# Minibinder mutations against a Sulfolobaceae thioesterase domain-containing protein

The target was a thioesterase domain-containing protein from Sulfolobaceae.

Target sequence: MSVTQQDLITYIESHPMSKLLELKVEEITEDRVVVKFPFKELISIPGDMVHGGISMYVLDTVCWSVARLVSDTQVLTLELKFSFLEPLKGKEFRVIGKILKKGKRTIFAEGEIYNDKGKLCVKALGTFMKVN

Starting binder: SELEDFAKEGIEEIKEVMPDYGNALEDFLKDVIENPDEESELLLQILKRVVQNFQADPVLFAFMMSEHLYYFNDYFN

Folding the sequences together gives this model.
Amino acid sequence: MSVTQQDLITYIESHPMSKLLELKVEEITEDRVVVKFPFKELISIPGDMVHGGISMYVLDTVCWSVARLVSDTQVLTLELKFSFLEPLKGKEFRVIGKILKKGKRTIFAEGEIYNDKGKLCVKALGTFMKVN
Amino acid sequence: SELEDFAKEGIEEIKEVMPDYGNALEDFLKDVIENPDEESELLLQILKRVVQNFQADPVLFAFMMSEHLYYFNDYFN
């Protein structure tokens, strides 16, 4: 069963972790999901960097969400790979999930986190299986 | 084949820890085997990696792989 963009906004923004992070949906299109969250000391590590686990959570969220958006059925994660390219520092961060490939049985998505200077800090690649 | 057998055996191990996720993997593998196409080899290699990731750290695997199944379904029930 397909989901609507509003279903995904509701899912993303009402998740307890998303409420803690103040994660907000900025944009959903037919093959993209974009969210933002502010820096908070609570989610940081020494050096005023966002904890890597937070990066993984938000990337998982946008990758799964965009995969679910384009699927006519439920999706489950097969793989997620994270590359931590730069320390994630700044006041506000943008997370972009987008479709790489839609197969018959699988969906490939990528996620990216940009800092508020527009630099790519973390990259994710996700593979999702469609389920009946 | 050896790849299909490896996946089948590994998925049985996953089912013991994560029945719902494991059953979905089993159905997925069954479909790949019964309906072969140009993606079949890629998908079997992906399933091999899934099993290997589970075997490397079953607790971490279970934690990471069940997030959206749990929250999405519970939220909309």

All structures here were predicted, and every change in binding was estimated from them by computation rather than measured.

## The target's basic loop and N-terminal face

Design 1, D37->R/H68->K, gave a predicted loss against the starting binder, which remained the parent sequence. D37, in a binder loop, had formed a salt bridge with target R105, whereas arginine put a positive charge beside target K104 and R105. In binder helix 4, K68 stayed against target Y11 and W64 but traded the histidine's hydrogen bonds to Y11 and D60 for a salt bridge with D60. Charge repulsion at position 37 was a plausible cause, although neither mutation was tested alone.

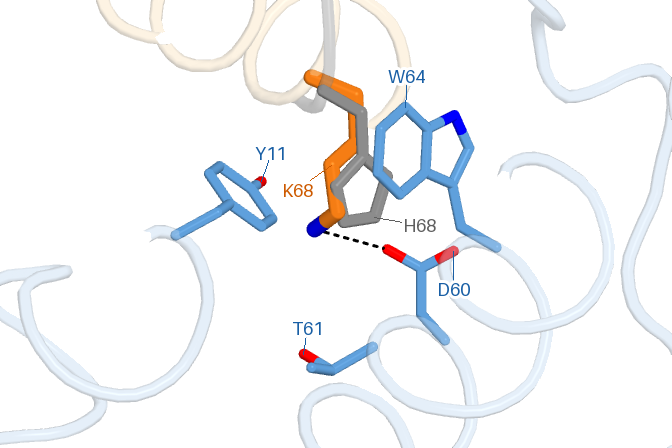
Binder H68->K beside target Y11, D60 and W64, with the old side chain in gray, the new one in orange and target residues in blue. Dashes in these pictures mark polar contacts in a single prediction; the description keeps to bonds found in a majority of the models.

Design 2 carried only L43->D and produced a predicted gain, becoming the parent sequence. The leucine in binder helix 3 had rested against target R105 and T106, and the aspartate formed a salt bridge with R105 instead. Nearby, binder E39 picked up contact with target G103 and a hydrogen bond to the K104 backbone, while binder D31 lost its packing against R105. A short acidic side chain apparently suited this basic loop better than a hydrophobic one.

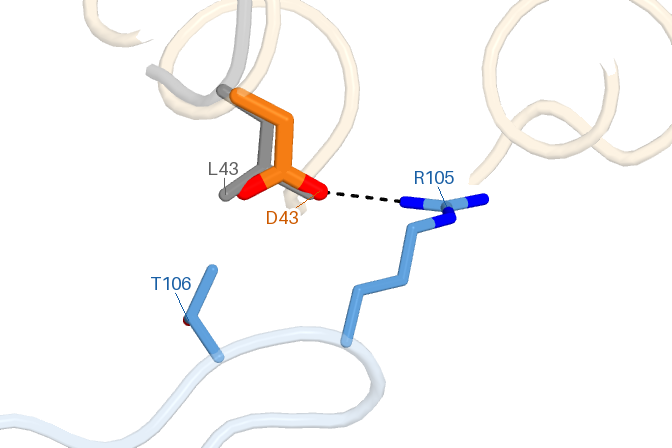
Binder L43->D with target R105 and T106.

Design 3, Y21->H/D37->E, brought a large predicted loss and was dropped. Y21 in binder helix 2 had lain against target L76 and M129 and hydrogen-bonded to the T77 backbone. The smaller histidine kept only the L76 contact. Binder E37 still touched target K104 and R105, but its salt bridge to K104 was gone. Both swaps looked conservative, yet each altered side-chain reach, which may have mattered more than the new contacts appearing elsewhere.

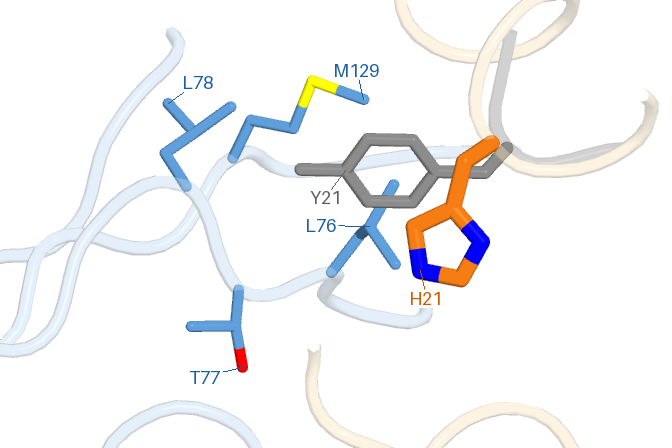
Binder Y21->H next to target L76, T77, L78 and M129.

With E39->Q/D43->A/F72->E, design 4 showed a predicted loss, so the parent sequence stood. Binder Q39 gave up the glutamate's contacts with target G103 and K104, and A43 could not form the salt bridge to target R105. In helix 4, E72 stayed against target W64 and Q74 and added a salt bridge with target R68. That pairing seemingly did not make up for removing acids from beside the basic loop.

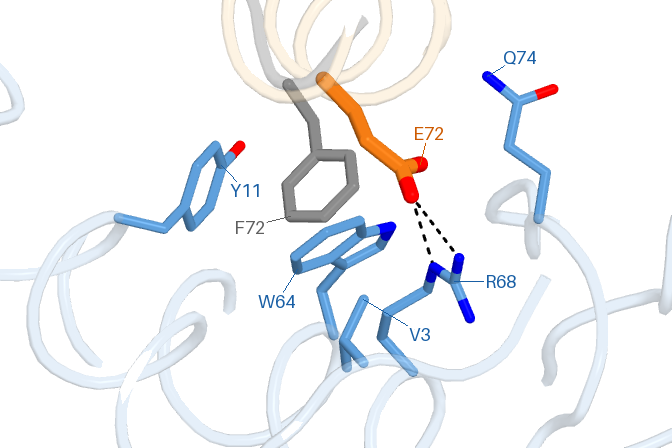
Binder F72->E among target Y11, W64, R68 and Q74.

Design 5 combined F72->I/Y75->F for a predicted gain, and both helix 4 mutations were carried forward. I72 retained contact with target W64 and Q74 and also reached Y11. F75 lay against target T10 and Y11 as the tyrosine had, and binder Y71 gained a hydrogen bond to the Y11 backbone. The helix may have settled more snugly around target Y11, though the credit could not be divided between the mutations.

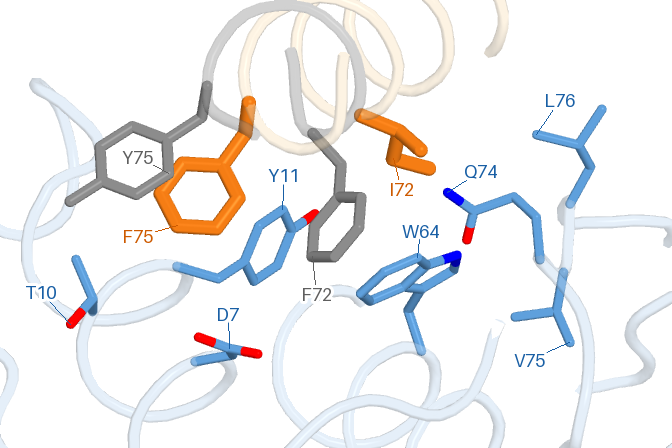
Binder F72->I/Y75->F with target residues including T10, Y11, W64 and Q74.

## The target's strands and the loop beside them

Design 6, R49->Y/L69->Y, was discarded after a large predicted loss. R49 in binder helix 3 had formed a salt bridge with target E79, which the neutral tyrosine only grazed. Y69 in helix 4 kept the leucine's contact with target L76, while binder Y21 lost contact with target M129. The missing charge pair was a likely contributor, and extra bulk at position 69 may also have disturbed the packing.

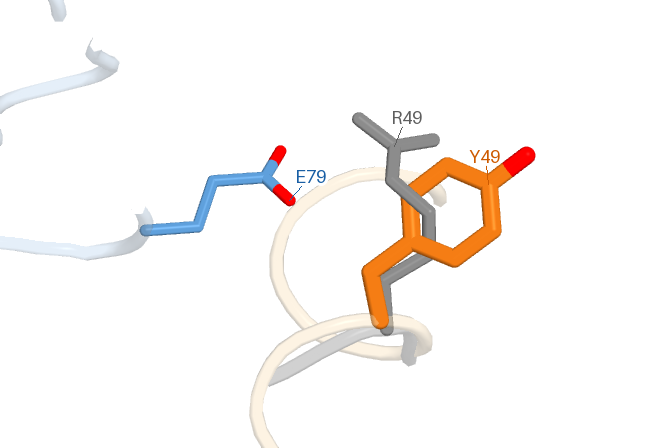
Binder R49->Y opposite target E79.

Design 7, F6->Y/S66->N/N73->D, left predicted binding essentially unchanged and was not adopted. Position 6 sat in binder helix 1 and the others in helix 4. None made a lasting contact with the target before or after mutation, consistent with the neutral result.

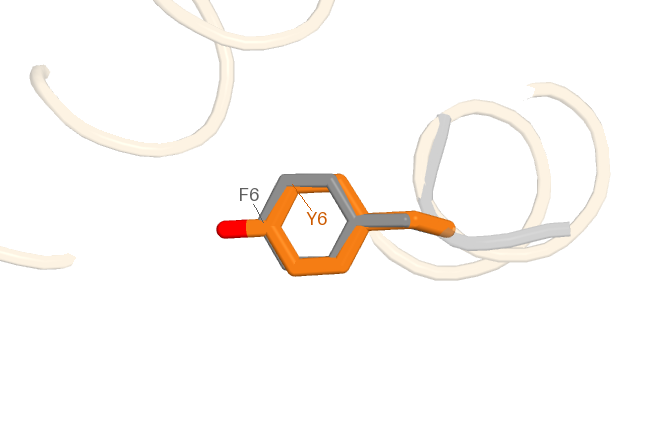
Binder F6->Y, with no target residue near enough to be drawn.

For design 8, L25->F/F28->R/D31->G, the result was a large predicted loss, and these helix 2 mutations were set aside. F28 had covered target R105, T106 and M129. Arginine hydrogen-bonded to the backbone of target R105 and K130, but brought its charge close to that of R105 just as G31 removed a salt bridge to the same residue. F25 added contact with target L78, while binder V32 and N35 let go of R105. Repulsion, lost charge pairing and glycine's tendency to destabilize helices could all have contributed.

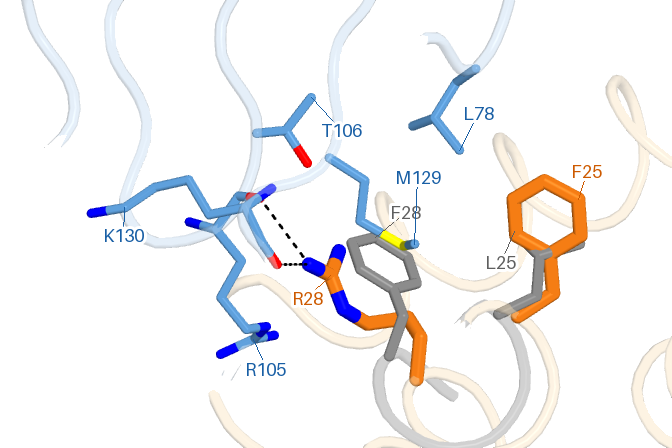
Binder L25->F/F28->R beside target L78, R105, T106, M129 and K130.

Design 9, D37->N/E39->A, registered a predicted loss and was not kept. Binder N37 only brushed target K104 and R105, where aspartate had formed salt bridges. A39 lost the contact with target G103 and the hydrogen bond to the K104 backbone. Since asparagine is close to aspartate in size, the result suggested a role for charge, although shortening residue 39 could also have accounted for it.

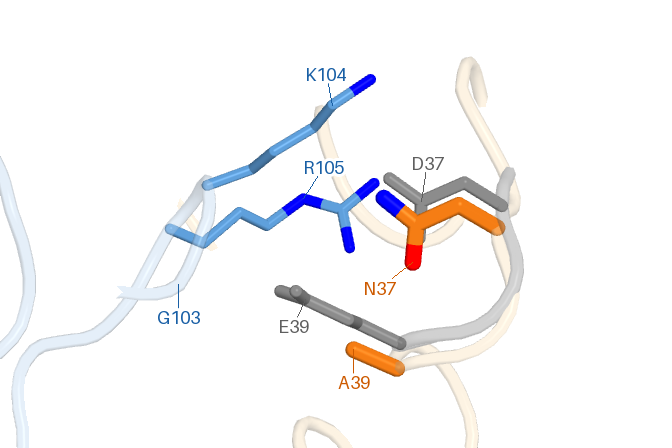
Binder D37->N/E39->A alongside target G103, K104 and R105.

Design 10 paired D31->E/D43->F and suffered a large predicted loss, leaving the parent sequence in place. Binder E31 preserved its salt bridge with target R105, but F43 replaced the aspartate's salt bridge with packing against R105 and T106, much like the original leucine. Binder Y21, E39 and I72 also lost contact with target M129, G103 and Q74, respectively. This fitted the preference for aspartate seen in design 2, without ruling out a cost from E31.

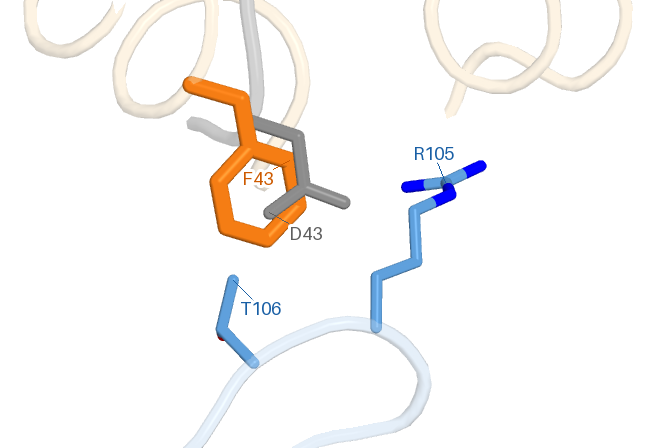
Binder D43->F against target R105 and T106.

## Binder helix 4 and the edges of the interface

Design 11, R49->Q/Y71->R/F76->Q, came out as a predicted loss and was dropped. Q49 lost the salt bridge to target E79, and Q76 left the hydrophobic patch of target V3, Y11 and W64 that phenylalanine had occupied. Y71 had contacted target Y11 and H15, whereas R71 engaged Y11, W64 and Q74 and formed a salt bridge with D60. Neighboring helix 4 contacts shifted too, with binder L69 leaving target L76. The new polar interactions probably could not repay the lost packing and charge pair.

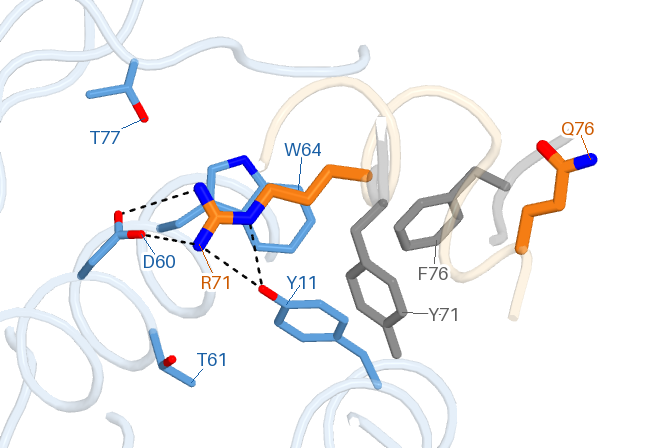
Binder Y71->R/F76->Q near target Y11, D60 and W64, with the old binder superimposed on the new pose.

Design 12, N53->Q/S66->N/Y70->D, yielded a predicted gain and became the parent sequence. N53 in binder helix 3 had only skimmed target E79, and Q53 made no persistent contact. Positions 66 and 70 in helix 4 had none before or after, and binder I72 lost its contact with target Q74. The contacts did not explain this gain.

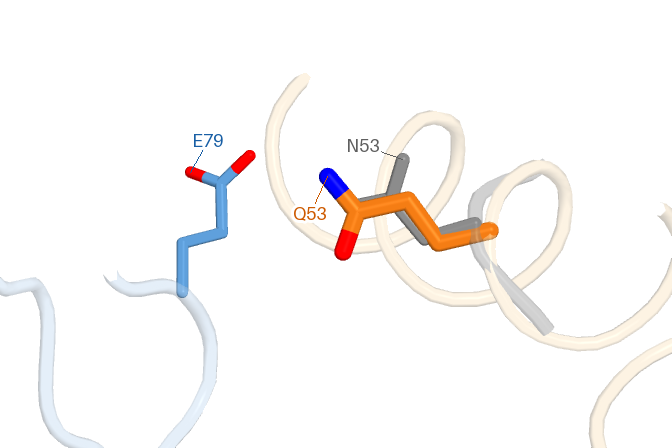
Binder N53->Q near target E79.

In design 13, E9->K/V59->E/M65->R delivered a predicted gain, and all three mutations were carried forward. M65 in helix 4 had hardly reached target T77, while R65 hydrogen-bonded to the backbone of target L78. Along the same helix, E67 and H68 gained hydrogen bonds to target H15 and Y11, respectively, and I72 regained target Q74. A long hydrogen-bond donor plausibly suited the accessible strand backbone. Binder K9 and E59 made no lasting target contact, but indirect effects from them could not be excluded.

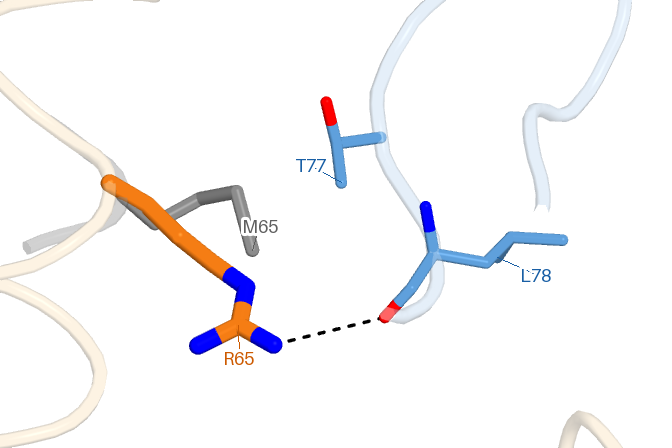
Binder M65->R beside target T77 and L78.

## Around target R105 and F108

Design 14, D31->Q/V50->L/E67->T, led to a predicted loss and was not retained. Binder Q31 lost the salt bridge to target R105, and T67 lost the hydrogen bond to target H15. L50 still touched target L78, but its helix 3 neighbors I46 and R49 lost packing against target T127 and E79, respectively. Either the missing polar interactions or crowding by the larger leucine could have been responsible.

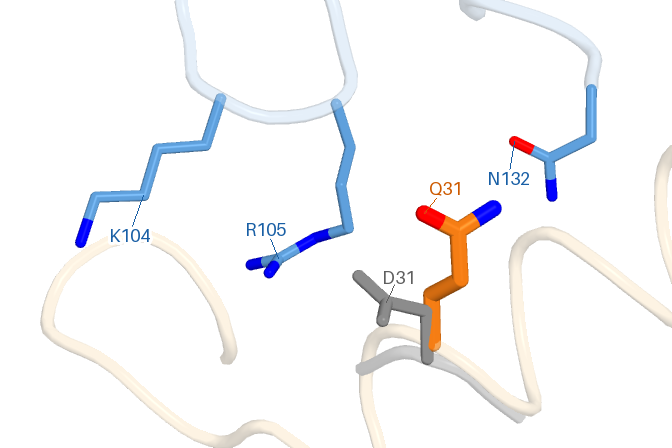
Binder D31->Q with target K104, R105 and N132.

Design 15 introduced V32->W/D37->W, took a large predicted loss and was discarded. V32 in binder helix 2 had touched target R105, while W32 found no stable contact. W37 lay against target K104 and R105 without the aspartate's salt bridges, and binder N35 lost its backbone hydrogen bond to R105. Aromatic bulk appeared to be a poor substitute for compact side chains and complementary charge here.

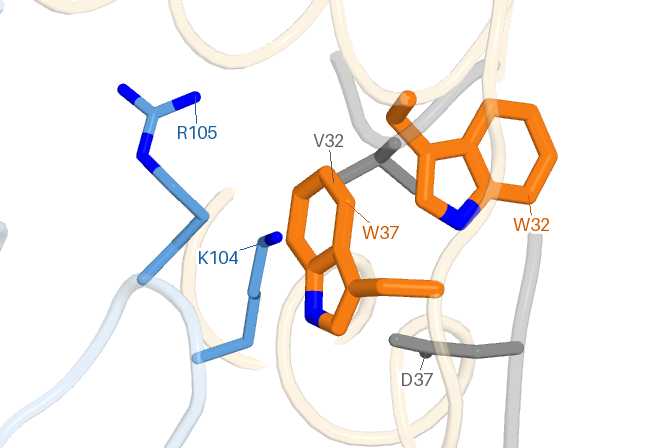
Binder V32->W/D37->W next to target K104 and R105.

Design 16, I46->R alone, gave a predicted loss, so the isoleucine stayed. From binder helix 3, it had nestled against target L78, F108 and T127, and arginine kept only F108. Binder N35 and R65 gained hydrogen bonds elsewhere, but this largely nonpolar patch seemed to favor a branched hydrophobic side chain over a long, charged one.

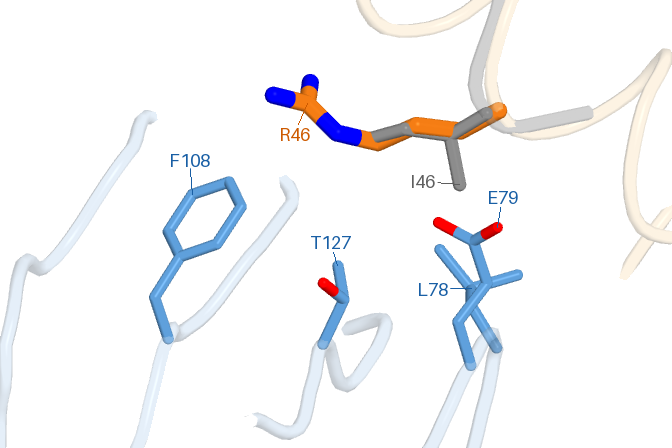
Binder I46->R among target L78, E79, F108 and T127.

## The interface as a whole

Design 13 was the best overall, with a large predicted gain over the starting binder and a confidently modelled interface. It carried E9->K/L43->D/N53->Q/V59->E/M65->R/S66->N/Y70->D/F72->I/Y75->F.

Final binder: SELEDFAKKGIEEIKEVMPDYGNALEDFLKDVIENPDEESELDLQILKRVVQQFQADPELFAFMRNEHLDYINDFFN

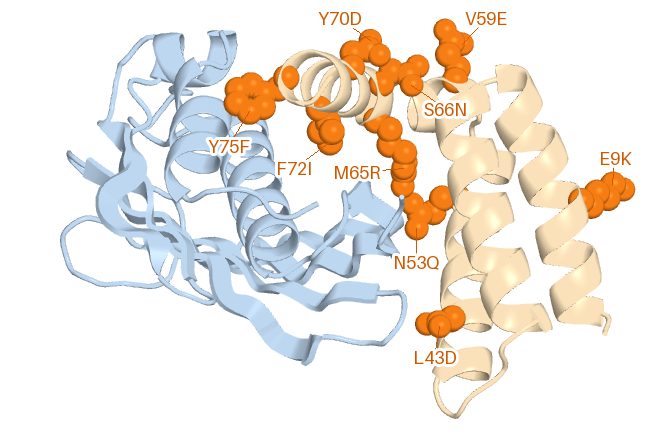
The final complex, with the target in pale blue, the binder in pale orange and side chains that differ from the start as orange spheres.

At the target's K104 and R105 loop, the predictions favored acidic binder residues: D31, D37 and D43 for salt bridges, and E39 for a hydrogen bond to the backbone. Aspartate at 43 had the most direct support, because it was tested alone.

Across the target's strands, they favored hydrophobic packing from binder Y21, L25, F28, I46, V50 and L69, of which only position 46 was probed in isolation. Polar anchors accompanied that packing, with Y21 and R65 hydrogen-bonding to the target backbone and R49 pairing with target E79. Around target Y11 and W64, the preferred binder face was aromatic or hydrophobic, made up of Y71, I72, F75 and F76, with hydrogen bonds from E67 and H68 alongside.

The predictions argued against placing positive charge or extra aromatic bulk beside the basic loop, neutralizing the binder's acids there, shortening Y21, removing the charge at 49, or putting polar or charged side chains at 46, 72 and 76. Most of those warnings came from combined mutations, so they applied more firmly to each patch than to any single position.